Engineer: The target is a transcriptional regulator from Pseudomonadota.

Target sequence: MSLNNVYQKAEETAAYLTVLANAKRIEIVCLLEDSEFSVGALADKVHLSQSALSQHLAKLRSQGLVATRRDGQTIYYRLACPLATRLLTMMQDDEQQLTH

Starting antibody Fv, numbered sequentially along each chain: VH: QVQLQQSDAELVKPGASVKISCKASGYTFDNPEIHWVKQKPEQGLEWIGYIGIEIGNTKYNEKFKGKATLTADKSSSTAYMQLNSLTSEDSAVYFCKMGRRGYWGQGTTLTVSS VL: DIVMTQSQKFMSTSLGNRVSVTCKASQNVNGWVAWFQQKPGQSPKTLIYSLNIRFSGVPDRFTGSGSGTDFTLTINNVQSEDLAEYFCQQSYSYPLTFGGGTKLEIK

Analyst: All structures and binding effects here are computed from modelled interfaces, not measured.

Engineer: What does VL Ile53Leu, in CDR-L2, do?

Analyst: It is predicted to leave binding about the same. Isoleucine rests against the target's Thr85, whereas leucine rests against Arg86 on the same helix. The side chains are equal in size and both nonpolar, so this looks like an even trade. The starting design remains the reference, our best so far.

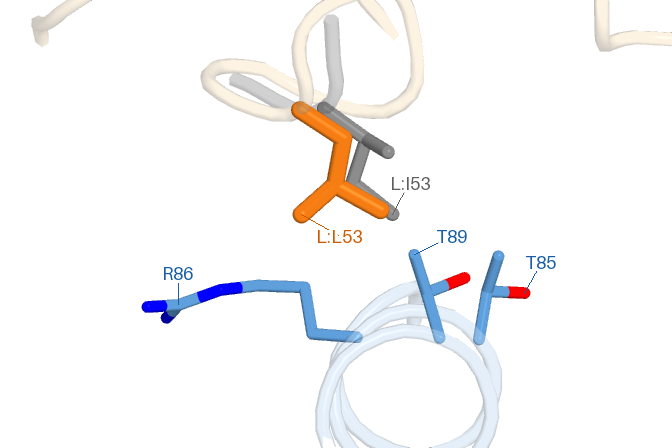
VL Ile53Leu beside target Thr85, Arg86 and Thr89, with the old side chain gray, the new one orange and target residues blue. Only one of the repeated predictions is pictured each time, with dashes for its possible hydrogen bonds; only those that persist from model to model count as bonds in the text.

Engineer: And VL Leu51Gly, in the same loop?

Analyst: No real change in the stability of the complex is predicted. Leu51 has no lasting contact with the target, and glycine only grazes the target's Arg86. Removing the side chain apparently costs little because it does little at the interface. The edit is not kept.

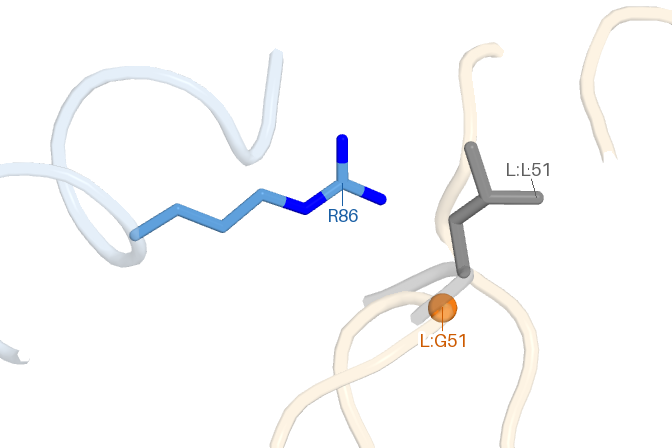
VL Leu51Gly near target Arg86.

Engineer: What about VH Glu33Asn in CDR-H1 together with VL Ser50Thr in CDR-L2?

Analyst: The pair is predicted to weaken binding severely, so the reference stays. In it, VH Glu33 lies against the target's Ser35 and hydrogen-bonds to the backbone of Glu36, despite their like charges. VL Ser50 just brushes the target's Pro82 and Thr85. The variant has no reliable modelled pose, so I cannot describe new contacts or say which edit is responsible.

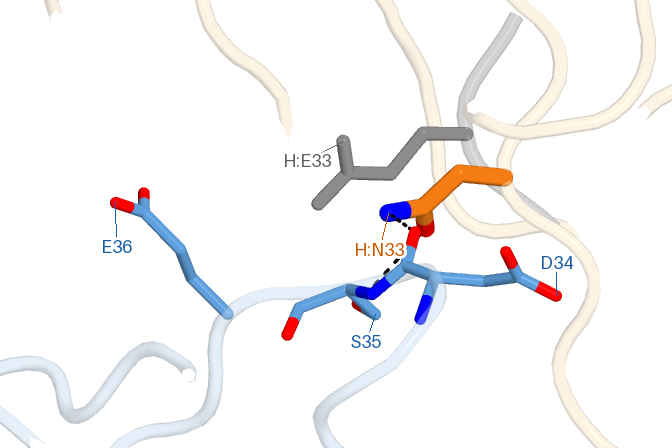
VH Glu33Asn with target Asp34, Ser35 and Glu36.

Engineer: How does VH Phe29Lys, in CDR-H1, fare?

Analyst: This edit is predicted to strengthen binding, and the variant becomes the reference. Phenylalanine lies against the target's Asp34 and Leu98. Lysine gives up that packing and forms a salt bridge with Asp34. That aspartate belongs to an acidic loop that also holds the target's Glu33 and Glu36, so a flexible, positive side chain probably suits the spot better than an aromatic ring.

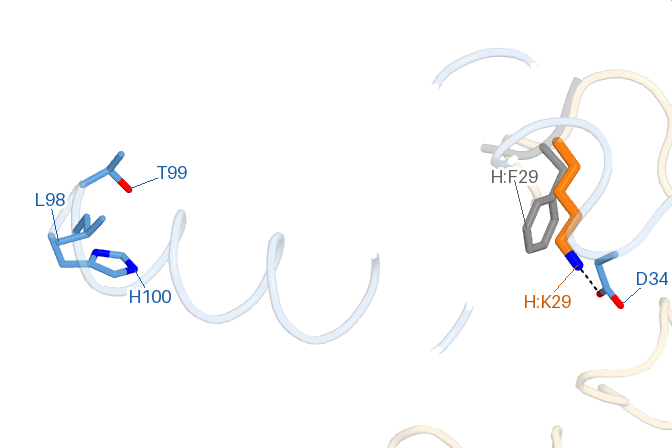
VH Phe29Lys with target Asp34, Leu98, Thr99 and His100.

Engineer: Two residues along, what happens with VH Asn31Arg?

Analyst: Binding is predicted to weaken, and asparagine stays. Asn31 makes a backbone hydrogen bond to the target's Ser35 and nestles against Phe37, while arginine finds no stable partner. A salt bridge appears between VH Glu54 and the target's Lys45, but evidently does not compensate. I infer that this position depends on a compact fit, which a long side chain spoils even when its charge complements the loop.

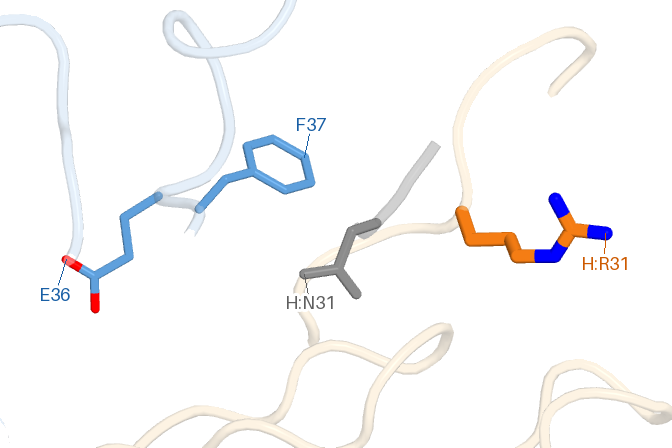
VH Asn31Arg near target Glu36 and Phe37.

Engineer: What does VH Glu33Gln do on its own?

Analyst: It is predicted to destabilize the complex, so it is dropped. Glutamine touches the target's Asp34 and Ser35 but lacks glutamate's hydrogen bond to the Glu36 backbone. VH Lys29 and Asn31 gain bonds to the target's backbone, yet VL Trp32 loses its packing on Leu79 and VL Tyr92 its backbone bond to Arg78. Although neutralizing Glu33 removes a like-charge pairing with the target's Glu36, the carboxylate seems to do more good than harm.

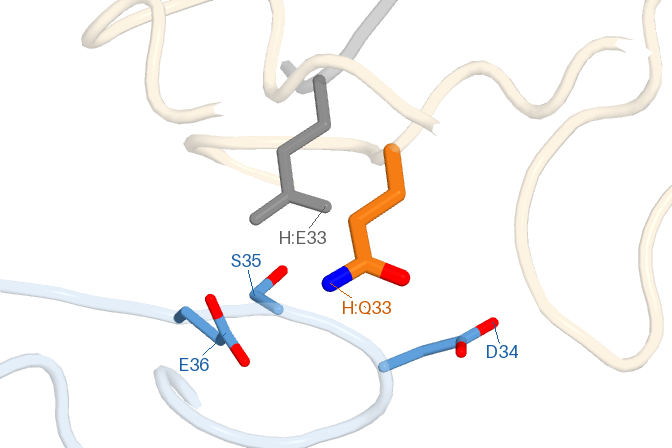
VH Glu33Gln with target Asp34, Ser35 and Glu36.

Engineer: Moving to CDR-H2, what about VH Ile55Leu?

Analyst: The swap is predicted to stabilize the complex, and it joins Lys29 in the reference. Both side chains pack against the target's Phe37, so the contacts alone do not explain the gain. Leucine branches farther from the backbone than isoleucine, which may let it sit more comfortably against the ring.

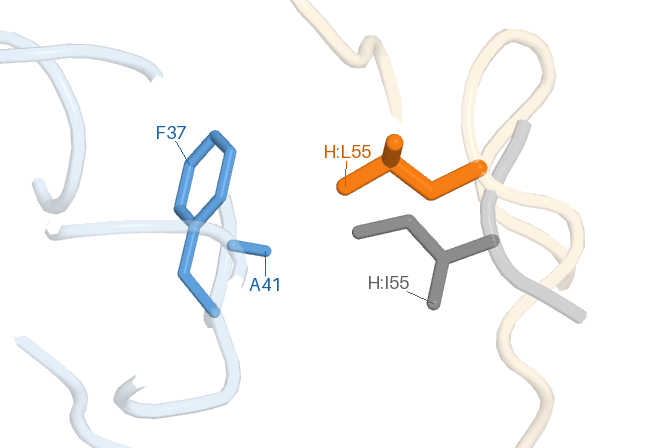
VH Ile55Leu beside target Phe37 and Ala41.

Engineer: And VL Tyr94Phe, in CDR-L3?

Analyst: That is predicted to weaken binding, and it is not carried forward. Tyrosine hydrogen-bonds to the target's Glu36 and packs against both Glu36 and Arg69. Phenylalanine, lacking the hydroxyl, keeps only the Arg69 contact, and VL Tyr92 loses its backbone bond to the target's Arg78. A wholly nonpolar ring may be a poor match for such charged surroundings.

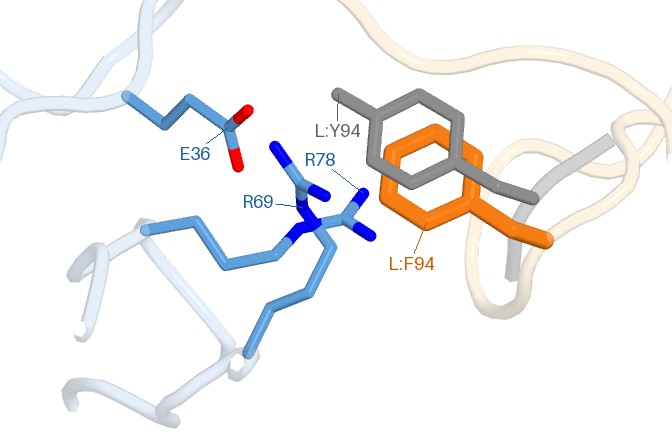
VL Tyr94Phe among target Glu36, Arg69 and Arg78.

Engineer: Suppose VL Tyr94Phe is combined with VL Leu51Gly.

Analyst: Together they are predicted to destabilize the complex, leaving the reference as it is. Position 51 has no lasting target contact with either residue. Phe94 here packs against the target's Glu36 and Arg69, as tyrosine does, but cannot form the hydrogen bond. Given the single edits, phenylalanine is the likelier cause, and packing alone appears not to satisfy this patch.

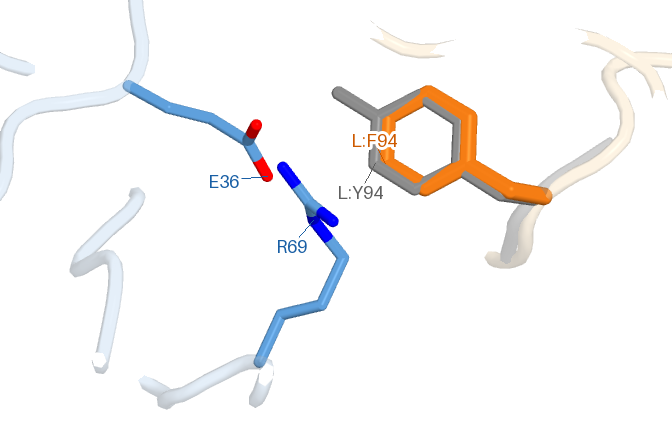
VL Tyr94Phe with target Glu36 and Arg69.

Engineer: How does VL Ile53Leu behave in the current reference?

Analyst: Predicted binding is again essentially unchanged. This time isoleucine and leucine each lie against the target's Thr85 and Arg86. That stretch of helix seems indifferent to where the side chain branches, and isoleucine stays.

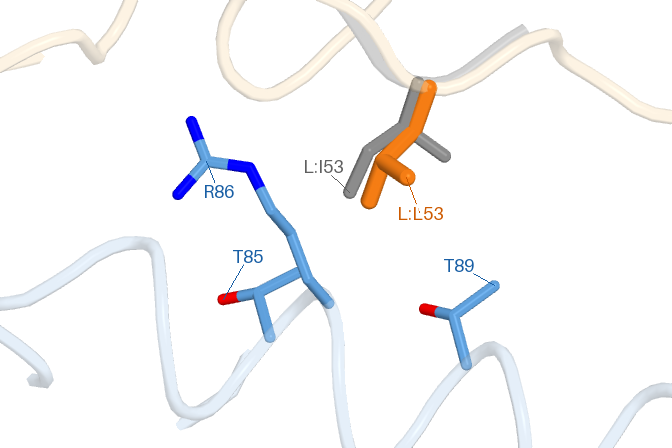
VL Ile53Leu against target Thr85, Arg86 and Thr89.

Engineer: What about VH Glu54Asp, in CDR-H2?

Analyst: The complex is predicted to be about as stable as before. Neither acid holds a steady contact with the target, so shortening the side chain while keeping its charge probably matters little. VH Asp30 gains a salt bridge with the target's Lys45, without a clear overall benefit. Glu54 is retained.

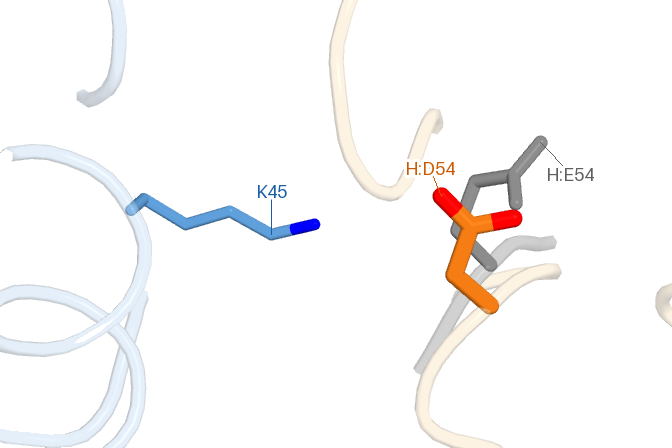
VH Glu54Asp near target Lys45.

Engineer: What comes of pairing VL Tyr94Phe with VL Leu96Trp, both in CDR-L3?

Analyst: The combination is predicted to weaken binding, and neither edit is kept. Phe94 lies against the target's Arg69 and Arg78, without tyrosine's bond to Glu36. Leu96 has no regular target contact, and the much larger tryptophan only skims Arg78. VH Thr58 gains a backbone bond to Arg69, while VL Tyr92 loses its own to Arg78. Tryptophan's separate effect is unknown, but it does not rescue the phenylalanine variant.

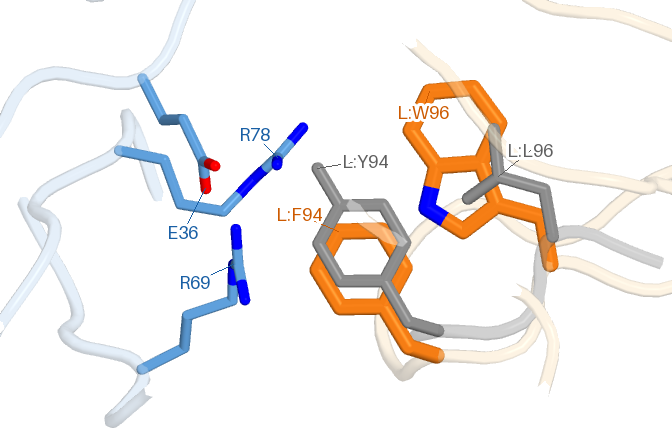
VL Tyr94Phe and VL Leu96Trp with target Glu36, Arg69 and Arg78.

Engineer: And VL Leu51Gly alone, on the current reference?

Analyst: It is predicted to make no appreciable difference to binding. Neither leucine nor glycine engages the target. VH Arg100, in CDR-H3, picks up packing against the target's Asp34, to little effect. Position 51 seems peripheral to the interface, and leucine remains.

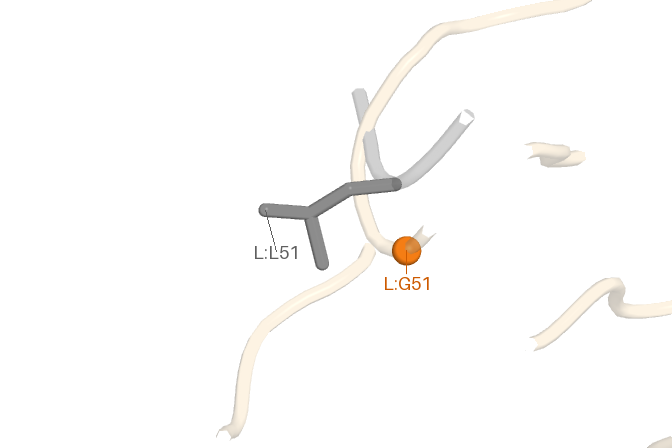
VL Leu51Gly, with no target residue close enough to be drawn.

Engineer: What happens with VH Asp30Gln in CDR-H1 plus VL Tyr94Glu?

Analyst: This variant is predicted to strengthen binding and becomes the reference. Asp30 packs against the target's Leu31 and Lys45. The longer glutamine keeps those contacts, reaches Phe37 and hydrogen-bonds to Lys45. VL Glu94 gives up tyrosine's contacts with the target's Glu36 and Arg69 and makes no steady ones of its own.

Elsewhere, VH Lys29 trades a salt bridge with the target's Glu33 for a bond to that residue's backbone, and VH Asn31 gains a bond to the Glu36 backbone. VH Glu33 comes close to the like-charged Asp34, and VL Tyr92 loses its bond to Arg78. This comparison cannot divide the credit between the edits, but it suggests that Tyr94's hydrogen bond is not indispensable.

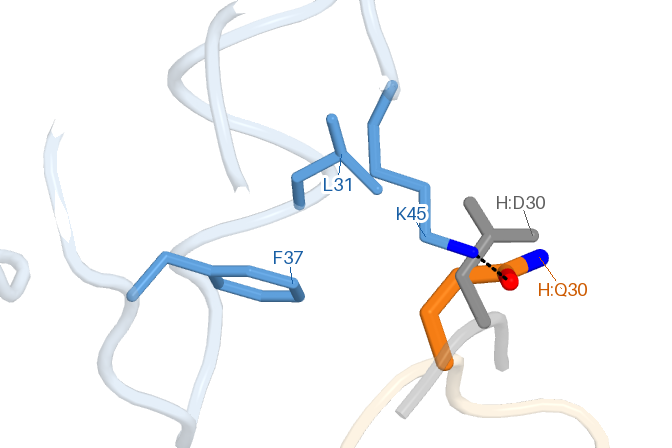
VH Asp30Gln with target Leu31, Phe37 and Lys45.

Engineer: Back in CDR-L2, what does VL Ser50Lys do?

Analyst: It is predicted to destabilize the complex greatly, so serine stays. Ser50 only lightly touches the target's Pro82 and Thr85, and with lysine no trustworthy pose emerges. There may be too little room for anything larger than serine. That would also fit the earlier variant containing Thr50, although its VH edit clouds the comparison.

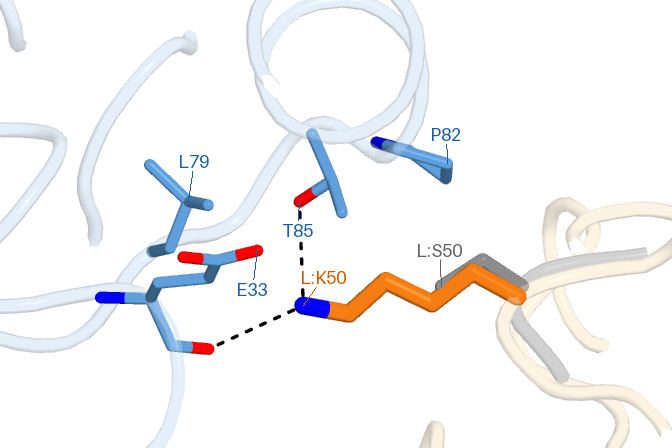
VL Ser50Lys with target Glu33, Leu79, Pro82 and Thr85.

Engineer: What if VH Gln30Asp restores the original residue there?

Analyst: Binding is predicted to stay about level, and the reference keeps glutamine. Aspartate still packs against the target's Leu31 and Lys45, loses Phe37, and replaces the hydrogen bond to Lys45 with a salt bridge. VH Lys29 gains packing on the target's Asp34, while VH Glu33 loses its bond to the Glu36 backbone.

Since undoing Gln30 costs so little, the earlier gain probably owes more to VL Glu94. Its contacts do not explain that, though longer-range attraction to the target's Arg69 and Arg78 is one possibility.

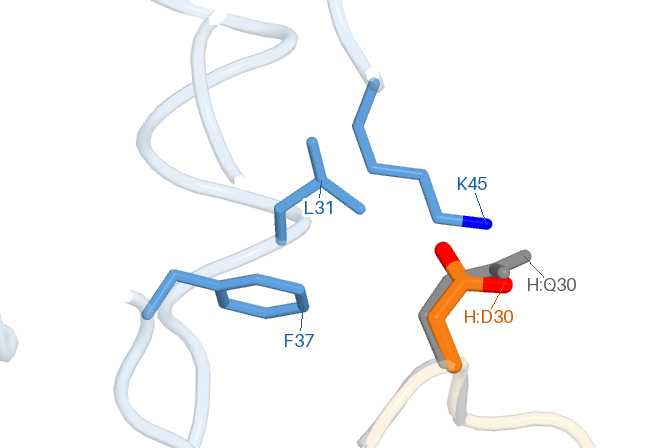
VH Gln30Asp with target Leu31, Phe37 and Lys45.

Engineer: Which design is best overall?

Analyst: The one carrying VH Phe29Lys, Asp30Gln and Ile55Leu with VL Tyr94Glu. It is predicted to bind far more strongly than the start, with moderate confidence in the modelled interface.

Its sequence: VH: QVQLQQSDAELVKPGASVKISCKASGYTKQNPEIHWVKQKPEQGLEWIGYIGIELGNTKYNEKFKGKATLTADKSSSTAYMQLNSLTSEDSAVYFCKMGRRGYWGQGTTLTVSS VL: DIVMTQSQKFMSTSLGNRVSVTCKASQNVNGWVAWFQQKPGQSPKTLIYSLNIRFSGVPDRFTGSGSGTDFTLTINNVQSEDLAEYFCQQSYSEPLTFGGGTKLEIK

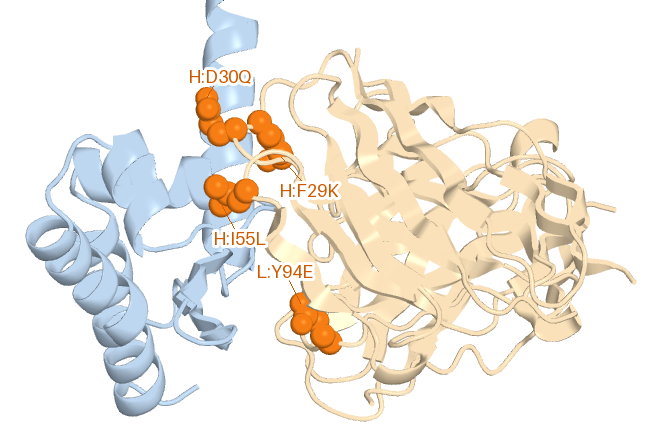
The whole final complex, with the target pale blue, the binder pale orange and side chains that differ from the start as orange spheres.

Engineer: So what does this target want from a binder?

Analyst: Along the target's acidic loop, from Glu33 to Glu36, the predictions favor lysine at VH 29, compact asparagine at VH 31 and glutamate at VH 33, which also forms a salt bridge with the target's Arg78 in the final model. Leucine is preferred at VH 55, against the target's Phe37 and Ala41. VH 30 takes either glutamine or aspartate to meet Lys45, and VL 94 appears to do best with glutamate.

Other contacts come from positions never edited, so their preferences are untested. VH Tyr50 and Asn57 hydrogen-bond to the target's Glu36, VH Arg100 and Arg101 engage the acidic loop, and VL Trp32 covers the target's Leu79 through Pro82.

The conservative swaps at VL 53 and VH 54, and glycine at VL 51, are predicted to be neutral. The predictions favor keeping serine at VL 50 and avoiding lysine there, arginine at VH 31, a neutral amide at VH 33 and phenylalanine at VL 94.